Designing a nanobody against the ferrous-iron efflux pump FieF

The starting design is a 120-residue nanobody that sits against a largely helical patch of FieF from Sporotomaculum syntrophicum.

Target sequence, possibly a single domain: MVALLIVKEAGDLCRNAFDYLLDSKLTDTEEAKIIAVIEKHGDKFKGFHKLKTRKSGNMRHIDFHITVDPYTTALELHEITGCLKKAMWEEFQNTRVNIHVDPVGEEDQ

Starting design: QVQLQESGGGLVQPGGSLRLSCTASESNVHLLIVGWYRQISGKERELVARIRYKYGTTDYSDSVKGRFTITRDNTKNTVYLQMNSLKRGDTAVYYCNAHIWINDEVNEIWGQGTQVTVSS

Computed backbone of the complex, before any changes:
């Protein structure tokens, strides 16, 4: 019994060390929380798409596009993206958020 | 209490097709991510396919890519798994998994599972 527990614990430690050294996927729970944060602020933009997430060490990388009115000012964009980044920081510590802005009608270009 | 209703499993010959469905029981459910997992006898439960419900973005395990298709019907809170070109190795209990947004919290829900058996 003790030997089996030691093997299991050693295996867990090796797996954890390997995952820390390599990029990994976020869990579905983490991604669901990211989607919920984006949708909670959805009144500030027209839509979002191309969500990509990954975890490297203890840092989460969150990358997505928002669709905005083409005449949105630079100041408005700064405020919208800053609000989204702050909301992600409140949900997850050690997060890098990169938000790409697409005008309506240019989402695929 | 929100529950997931699974259907569509059964016995099928190799090369055959099945369509699984998973429906959330409550009309006020906001589905965020819905997926299908399977447990092959003697193995751990593994991801088969998932969909970001509102946006339709999908991800598949390599073992089913090109053969299985996950889709959703936004009007019915339902997700489908179309399984084509079934192989004996696809025999498993298939579980629906959903992350829902309710009362400002994200919650994970599992279905009870449905058996898929591929046998000649």
């Amino acid at each position: 019994m003790v030997a089996l527990l030691i093997v299991k614990e050693a295996g867990d430690l090796c797996r954890n060390a390997f995952d820390y050294l390599l990029d990994s996927k976020l869990t579905d729970t983490e991604e669901a929380k990211i989607i919920a944060v984006i949708e909670k602020h959805g009144d500030k933009f027209k839509g979002f798409h191309k969500l990509k997430t990954r975890k490297s060490g203890n840092m989460r990388h969150i990358d997505f596009h928002i669709t905005v009115d083409p005449y949105t000012t630079a100041l408005e964009l700064h405020e919208i993206t800053g609000c989204l980044k702050k909301a992600m920081w409140e949900e997850f510590q050690n997060t890098r958020v990169n938000i790409h802005v697409d005008p309506v009608g240019e989402e695929d270009q | 209490q929100v529950q997931l209703q699974e259907s569509g499993g059964g016995l099928v010959q190799p090369g055959g097709s099945l369509r699984l469905s998973c429906t959330a029981s409550e009309s006020n459910v906001h589905l965020l991510i819905v997926g299908w997992y399977r447990q092959i006898s003697g193995k751990e439960r593994e991801l088969v396919a998932r969909i970001r419900y509102k946006y339709g973005t999908t991800d598949y395990s390599d073992s089913v890519k090109g053969r299985f298709t996950i889709t959703r019907d936004n009007t019915k809170n339902t997700v489908y798994l179309q399984m084509n070109s079934l192989k004996r190795g696809d025999t498993a209990v298939y579980y629906c998994n959903a992350h829902i947004w309710i009362n400002d919290e994200v919650n994970e829900i599992w279905g009870q599972g449905t058996q898929v058996t591929v046998s000649s």

All structures and effects on binding described here come from computation, not experiment. Residues are numbered sequentially along each chain, not by an antibody scheme.

Binder Leu32 and Ile33 in CDR1, with His99, Trp101 and Val106 in CDR3, cover the helical face around target Ala32, Ile35 and Ala36. Polar contacts surround this center. Binder Tyr37, Arg50 and Arg52 engage the target's acidic pair Asp28 and Glu31, while binder His30 and Tyr55 hydrogen-bond to target Glu39.

1. H99S replaces a CDR3 histidine that rests on target Asp28, Thr29 and Ala32 and hydrogen-bonds to the threonine. Once it is introduced, the nanobody is predicted to become a far weaker binder. No reliable pose emerges; serine is probably too small to cover this patch.

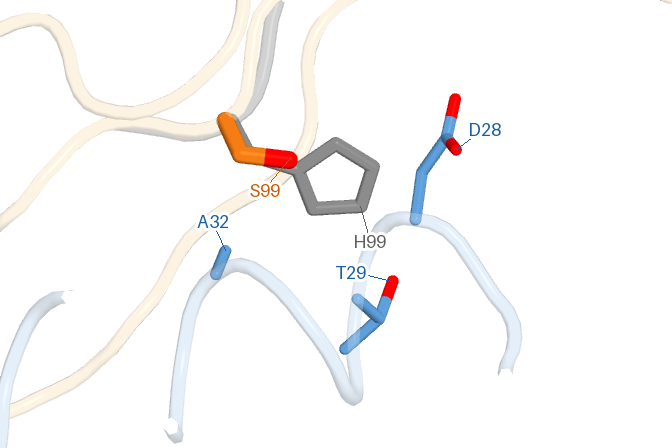
H99S near target Asp28, Thr29 and Ala32, with the old side chain gray, the new one orange and target residues blue. Here and below, any dashes link polar atoms that lie close in one sampled model; only those that persist from model to model count as bonds in the text.

2. R52I replaces a CDR2 arginine that forms a salt bridge with target Glu31, touches Ile35 and Leu51, and hydrogen-bonds to the latter's backbone. Predicted association is favored over the starting design, and the mutation is kept. Isoleucine lies against target Ile35 and Phe48, suggesting that nonpolar packing is worth more here than the lost polar bonds.

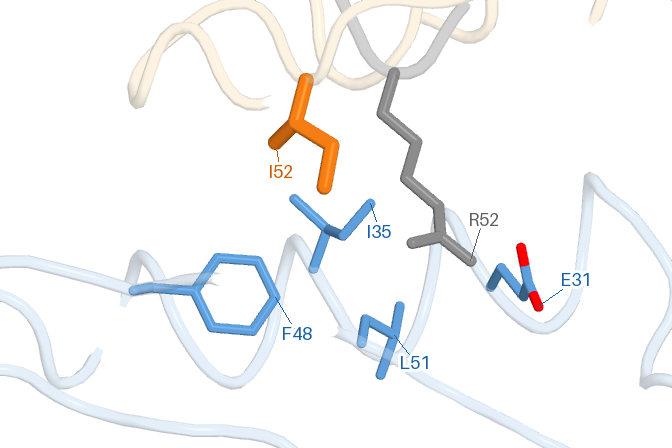
R52I with target Glu31, Ile35, Phe48 and Leu51.

3. R50K/V106L changes a CDR2 arginine paired with target Glu31 and close to Lys25, and a CDR3 valine on target Ala32 and Lys33. The modelled grip loosens, so both mutations are dropped. Lysine bridges to target Asp28 and Glu31 and leucine adds Thr29, but binder Leu32 leaves target Ala32. Neither mutation can be blamed separately.

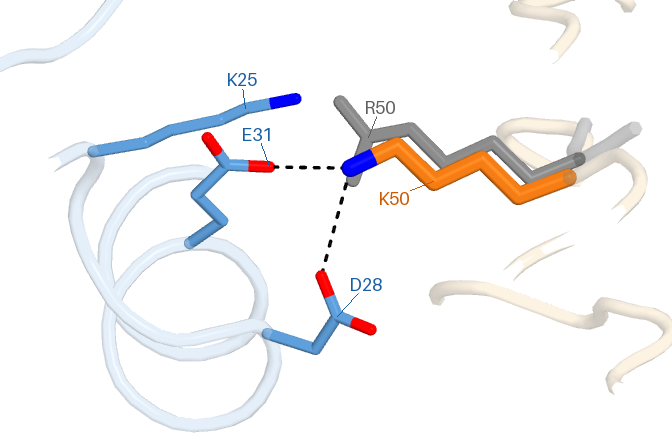
R50K with target Lys25, Asp28 and Glu31.

4. L32F puts a ring where a CDR1 leucine meets target Ala32 and Ala36. Computed engagement wanes sharply, and leucine stays. The mutant cannot be placed with confidence, perhaps because a rigid ring fits poorly so close to the helix.

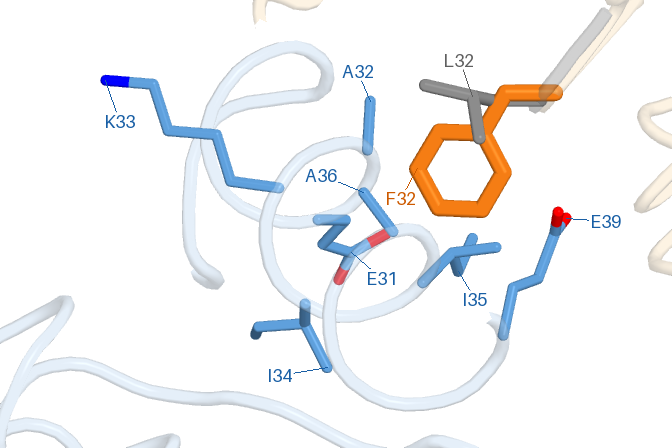
L32F laid onto the earlier pose, beside target residues including Ala32, Ile35 and Ala36.

5. V106D puts a charge in place of the valine on target Ala32 and Lys33. With this mutation the nanobody is expected to bind more weakly, so valine stays. The pose is uncertain; stripping water from a carboxylate may cost more than the nearby lysine repays.

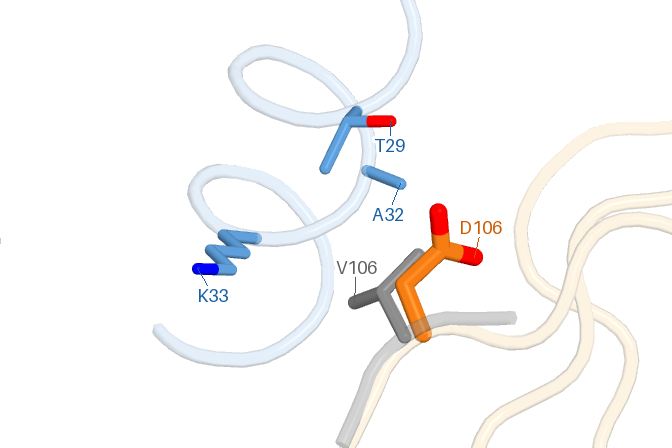
V106D with target Thr29, Ala32 and Lys33.

6. H99L/N107Q changes the histidine on target Asp28, Thr29 and Ala32, plus a CDR3 asparagine without lasting target contact. Modelled association is favored over the best design so far, and both mutations carry forward. Leucine covers target Asp28 and Ala32 without the hydrogen bond, while glutamine makes no stable contact. Nonpolar packing is a plausible cause, though the pair is not separated.

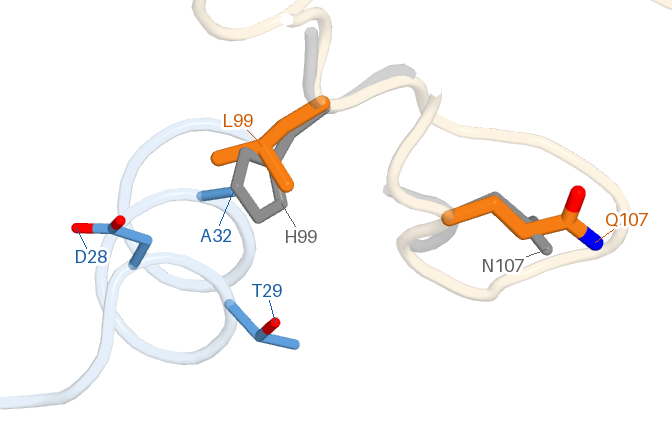
H99L/N107Q with target Asp28, Thr29 and Ala32.

7. L99R/V106Y replaces the leucine on target Asp28 and Ala32 and the valine on target Thr29, Ala32 and Lys33. The predicted grip loosens greatly, and the pair is discarded. No dependable pose results. Either larger side chain, or both, could crowd the helix.

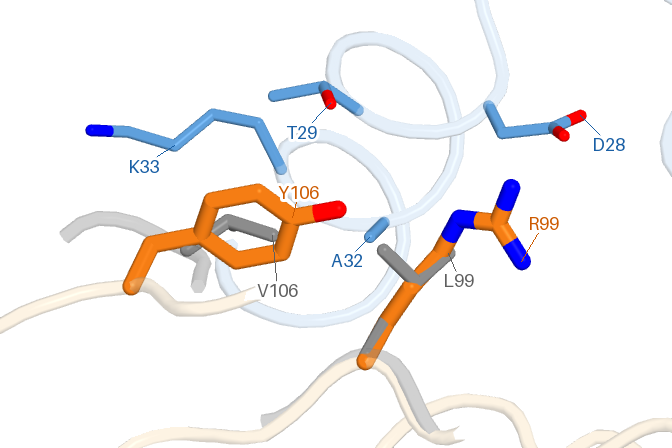
L99R/V106Y laid onto the earlier pose, with target Asp28, Thr29, Ala32 and Lys33.

8. T57G/W101L shrinks a CDR2 threonine that grazes target Phe48 and His49, and a CDR3 tryptophan on target Ala36. Computed engagement intensifies, and both mutations are kept. Glycine has no lasting contact, while leucine still reaches target Ala36. A smaller aliphatic group may suit that alanine, but the glycine could also contribute.

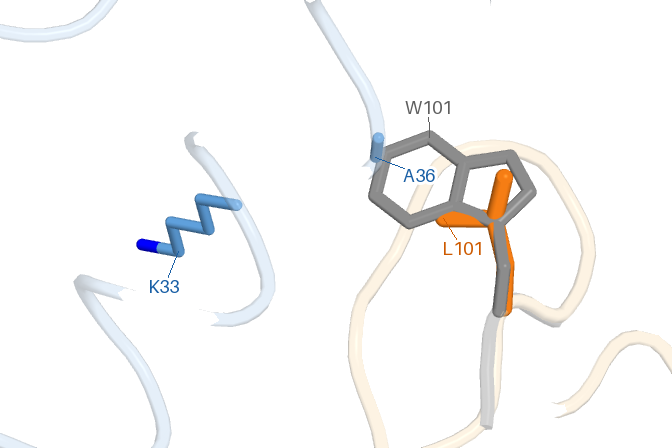
W101L with target Lys33 and Ala36.

9. L32Q swaps the leucine on target Ala32 and Ala36 for a polar residue of similar size. The nanobody becomes a much weaker binder in the prediction, so leucine remains. Its placement is unreliable, plausibly because alanine methyl groups offer an amide no hydrogen-bond partner.

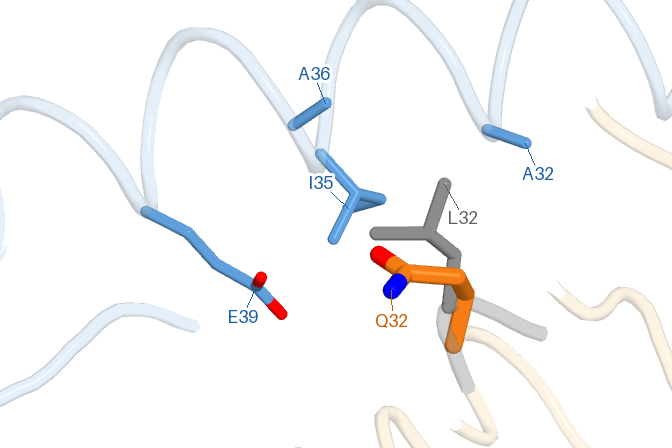
L32Q with target Ala32, Ile35, Ala36 and Glu39.

10. L101F exchanges the leucine on target Ala36 for an aromatic residue. Predicted association is disfavored relative to the best design so far, which stands. Phenylalanine touches the same alanine, while binder Leu32 gains target Ile35 and binder Tyr55 loses target Ile38. The ring may nudge the interface into a poorer fit.

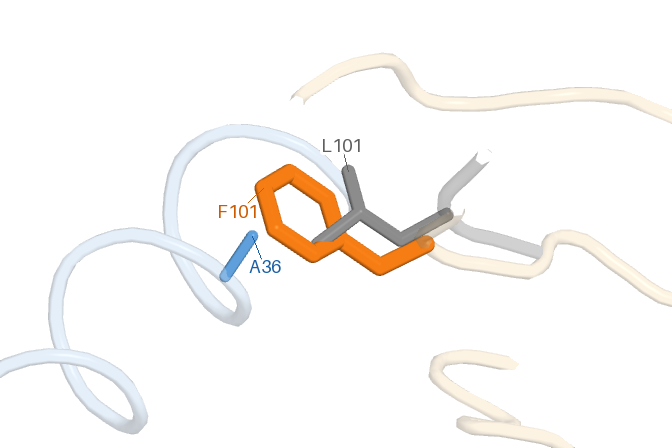
L101F with target Ala36.

11. L32Y places a phenol where leucine contacts target Ala32 and Ala36. The modelled grip loosens markedly, and the mutant is set aside. As with phenylalanine, no trustworthy pose appears, consistent with a site too confined for rings.

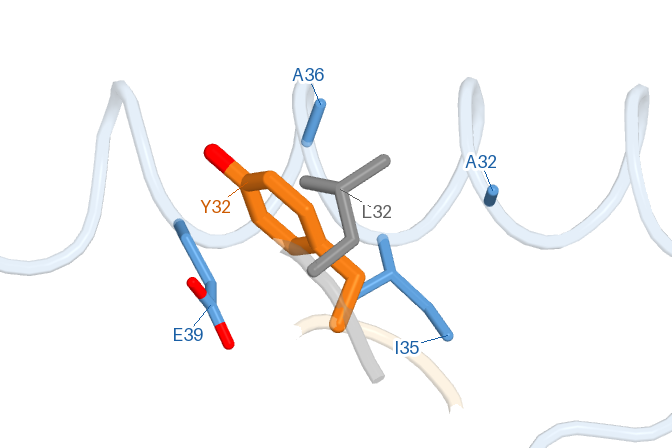
L32Y with target Ala32, Ile35, Ala36 and Glu39.

12. Y53W enlarges a CDR2 residue that has no persistent contact with the target. Predicted engagement intensifies, and tryptophan is adopted. It makes no stable contact either, but binder Lys54 now meets target Phe48, and binder Tyr55 reaches target His49 and hydrogen-bonds to the Leu51 backbone. That tyrosine gives up packing with target Ile38 and Glu39, and binder Val106 leaves target Thr29. The gain seems indirect, perhaps through a repositioned loop.

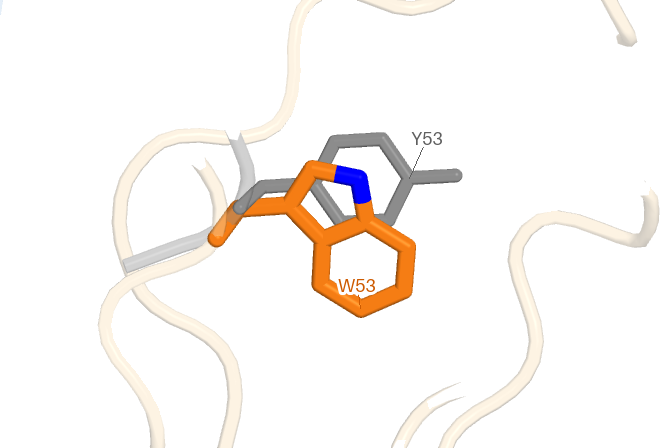
Y53W, with no target residue close enough to draw.

13. V106G removes the side chain lying on target Ala32 and Lys33. Once it is gone, the nanobody is computed to bind far more weakly, so valine is retained. The mutant finds no convincing pose; lost packing and a floppier CDR3 are both possible causes.

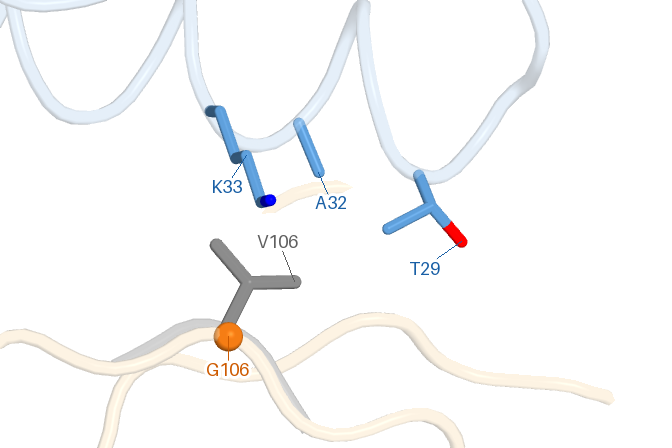
V106G laid onto the earlier pose, with target Thr29, Ala32 and Lys33.

14. R50N neutralizes the arginine that now bridges to target Asp28 and Glu31 while sitting near Lys25. Predicted association is on par with the best design so far, which keeps arginine. Asparagine hydrogen-bonds to target Asp28. That bond and relief from the like-charged lysine may offset the lost salt bridges.

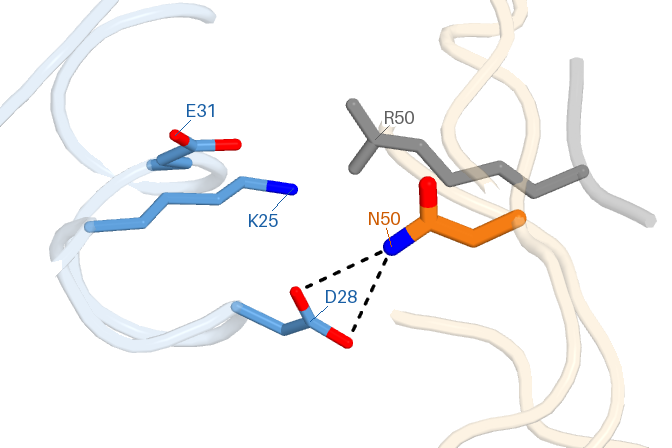
R50N with target Lys25, Asp28 and Glu31.

15. R50Y sets a ring in place of the same arginine, among target Lys25, Asp28 and Glu31. The computed grip loosens greatly, and arginine stays. Tyrosine touches target Lys25 and hydrogen-bonds to it and to Glu31. However, binder Lys54 loses target Phe48, binder Leu99 loses target Thr29, and binder Tyr55 loses its backbone bond, suggesting that the ring fits at the expense of the wider interface.

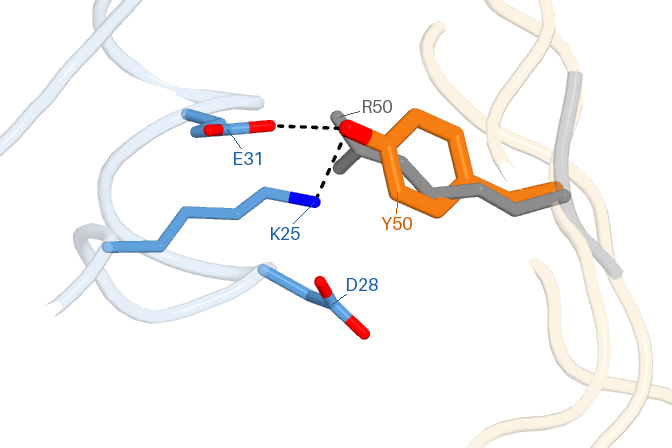
R50Y with target Lys25, Asp28 and Glu31.

16. I52S trades the isoleucine on target Ile35 for a small polar residue. Modelled engagement wanes steeply, so isoleucine remains. Serine only brushes target Ile35, and the contacts gained with Y53W disappear, although binder Tyr55 regains target Glu39 and binder Val106 regains target Thr29. Nonpolar bulk here probably supports the neighboring loop.

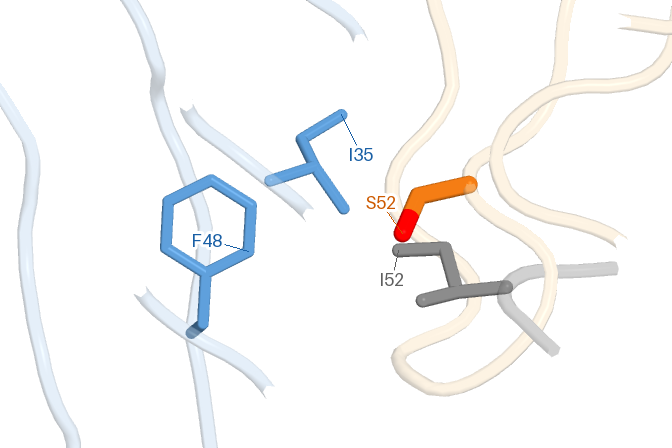
I52S with target Ile35 and Phe48.

17. I52Y/L99F replaces the isoleucine on target Ile35 and the leucine on target Asp28, Thr29 and Ala32. With both introduced, the nanobody is predicted to be a weaker binder, and neither is kept. The rings preserve those contacts, the new tyrosine adds target Phe48, and binder Tyr55 gains target Phe45 and Gly47. Yet binder Leu32, Ile33 and Lys54 lose packing, so one or both rings may be too bulky.

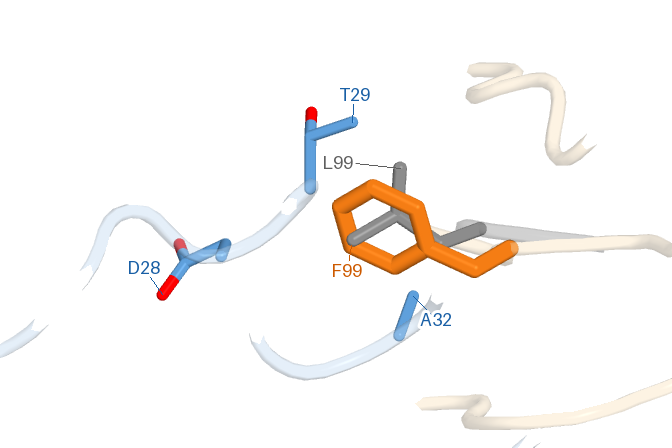
L99F with target Asp28, Thr29 and Ala32.

18. L32I/L99G changes the leucine on target Ala32 and Ala36 and the leucine on target Asp28, Thr29 and Ala32. Computed association is strongly disfavored relative to the best design so far, and the pair is dropped. Isoleucine adds target Ile35, but glycine loses contact and the pose shifts, costing binder Ile33 some packing and bringing binder Glu108 near the like-charged target Asp28. Given H99S, glycine is the likelier cause, though it is not tested alone.

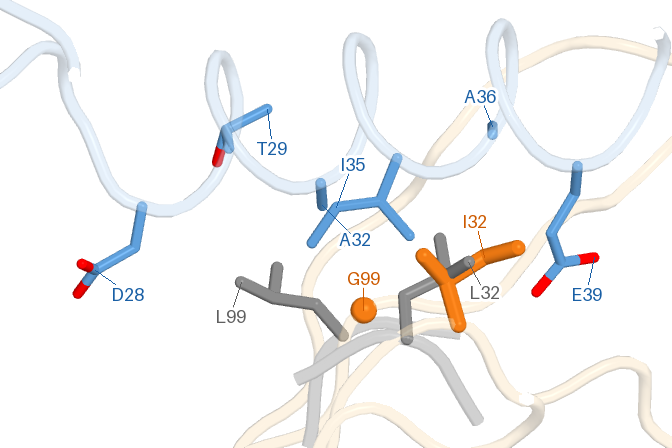
L32I/L99G with target Asp28, Thr29, Ala32, Ile35, Ala36 and Glu39.

The best design overall is mutant 12, which carries R52I/Y53W/T57G/H99L/W101L/N107Q. It is predicted to bind far better than the starting design, with a confidently modelled interface.

Final design: QVQLQESGGGLVQPGGSLRLSCTASESNVHLLIVGWYRQISGKERELVARIIWKYGGTDYSDSVKGRFTITRDNTKNTVYLQMNSLKRGDTAVYYCNALILINDEVQEIWGQGTQVTVSS

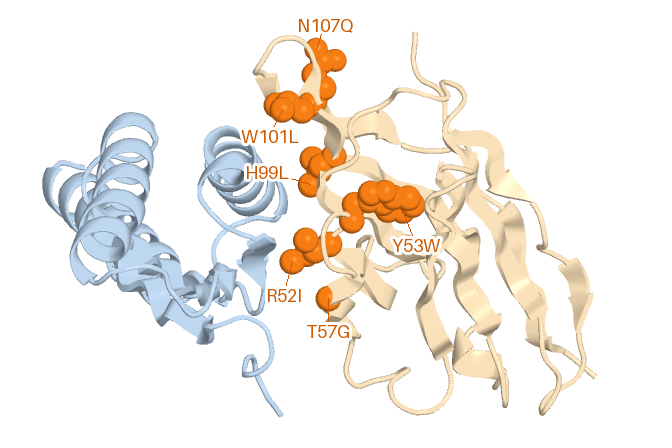
The final complex, with the target pale blue, the binder pale orange and side chains that differ from the start as orange spheres.

The predictions favor medium-sized aliphatic side chains over the face formed by target Ala32, Ile35 and Ala36: leucine at binder positions 32, 99 and 101, isoleucine at 52 and valine at 106, alongside the unvaried Ile33. They disfavor rings at binder positions 32 and 101, glutamine at 32, aspartate at 106, and very small residues at 52, 99 and 106.

At the polar rim, the model keeps binder His30 bonded to target Glu39 and binder Tyr37 to target Asp28, although neither is tested by mutation. Binder position 50 accepts arginine or asparagine about equally, but not tyrosine. The predictions also favor tryptophan at binder position 53, apparently because it helps its neighbors Lys54 and Tyr55 settle against target Phe48, His49 and Leu51.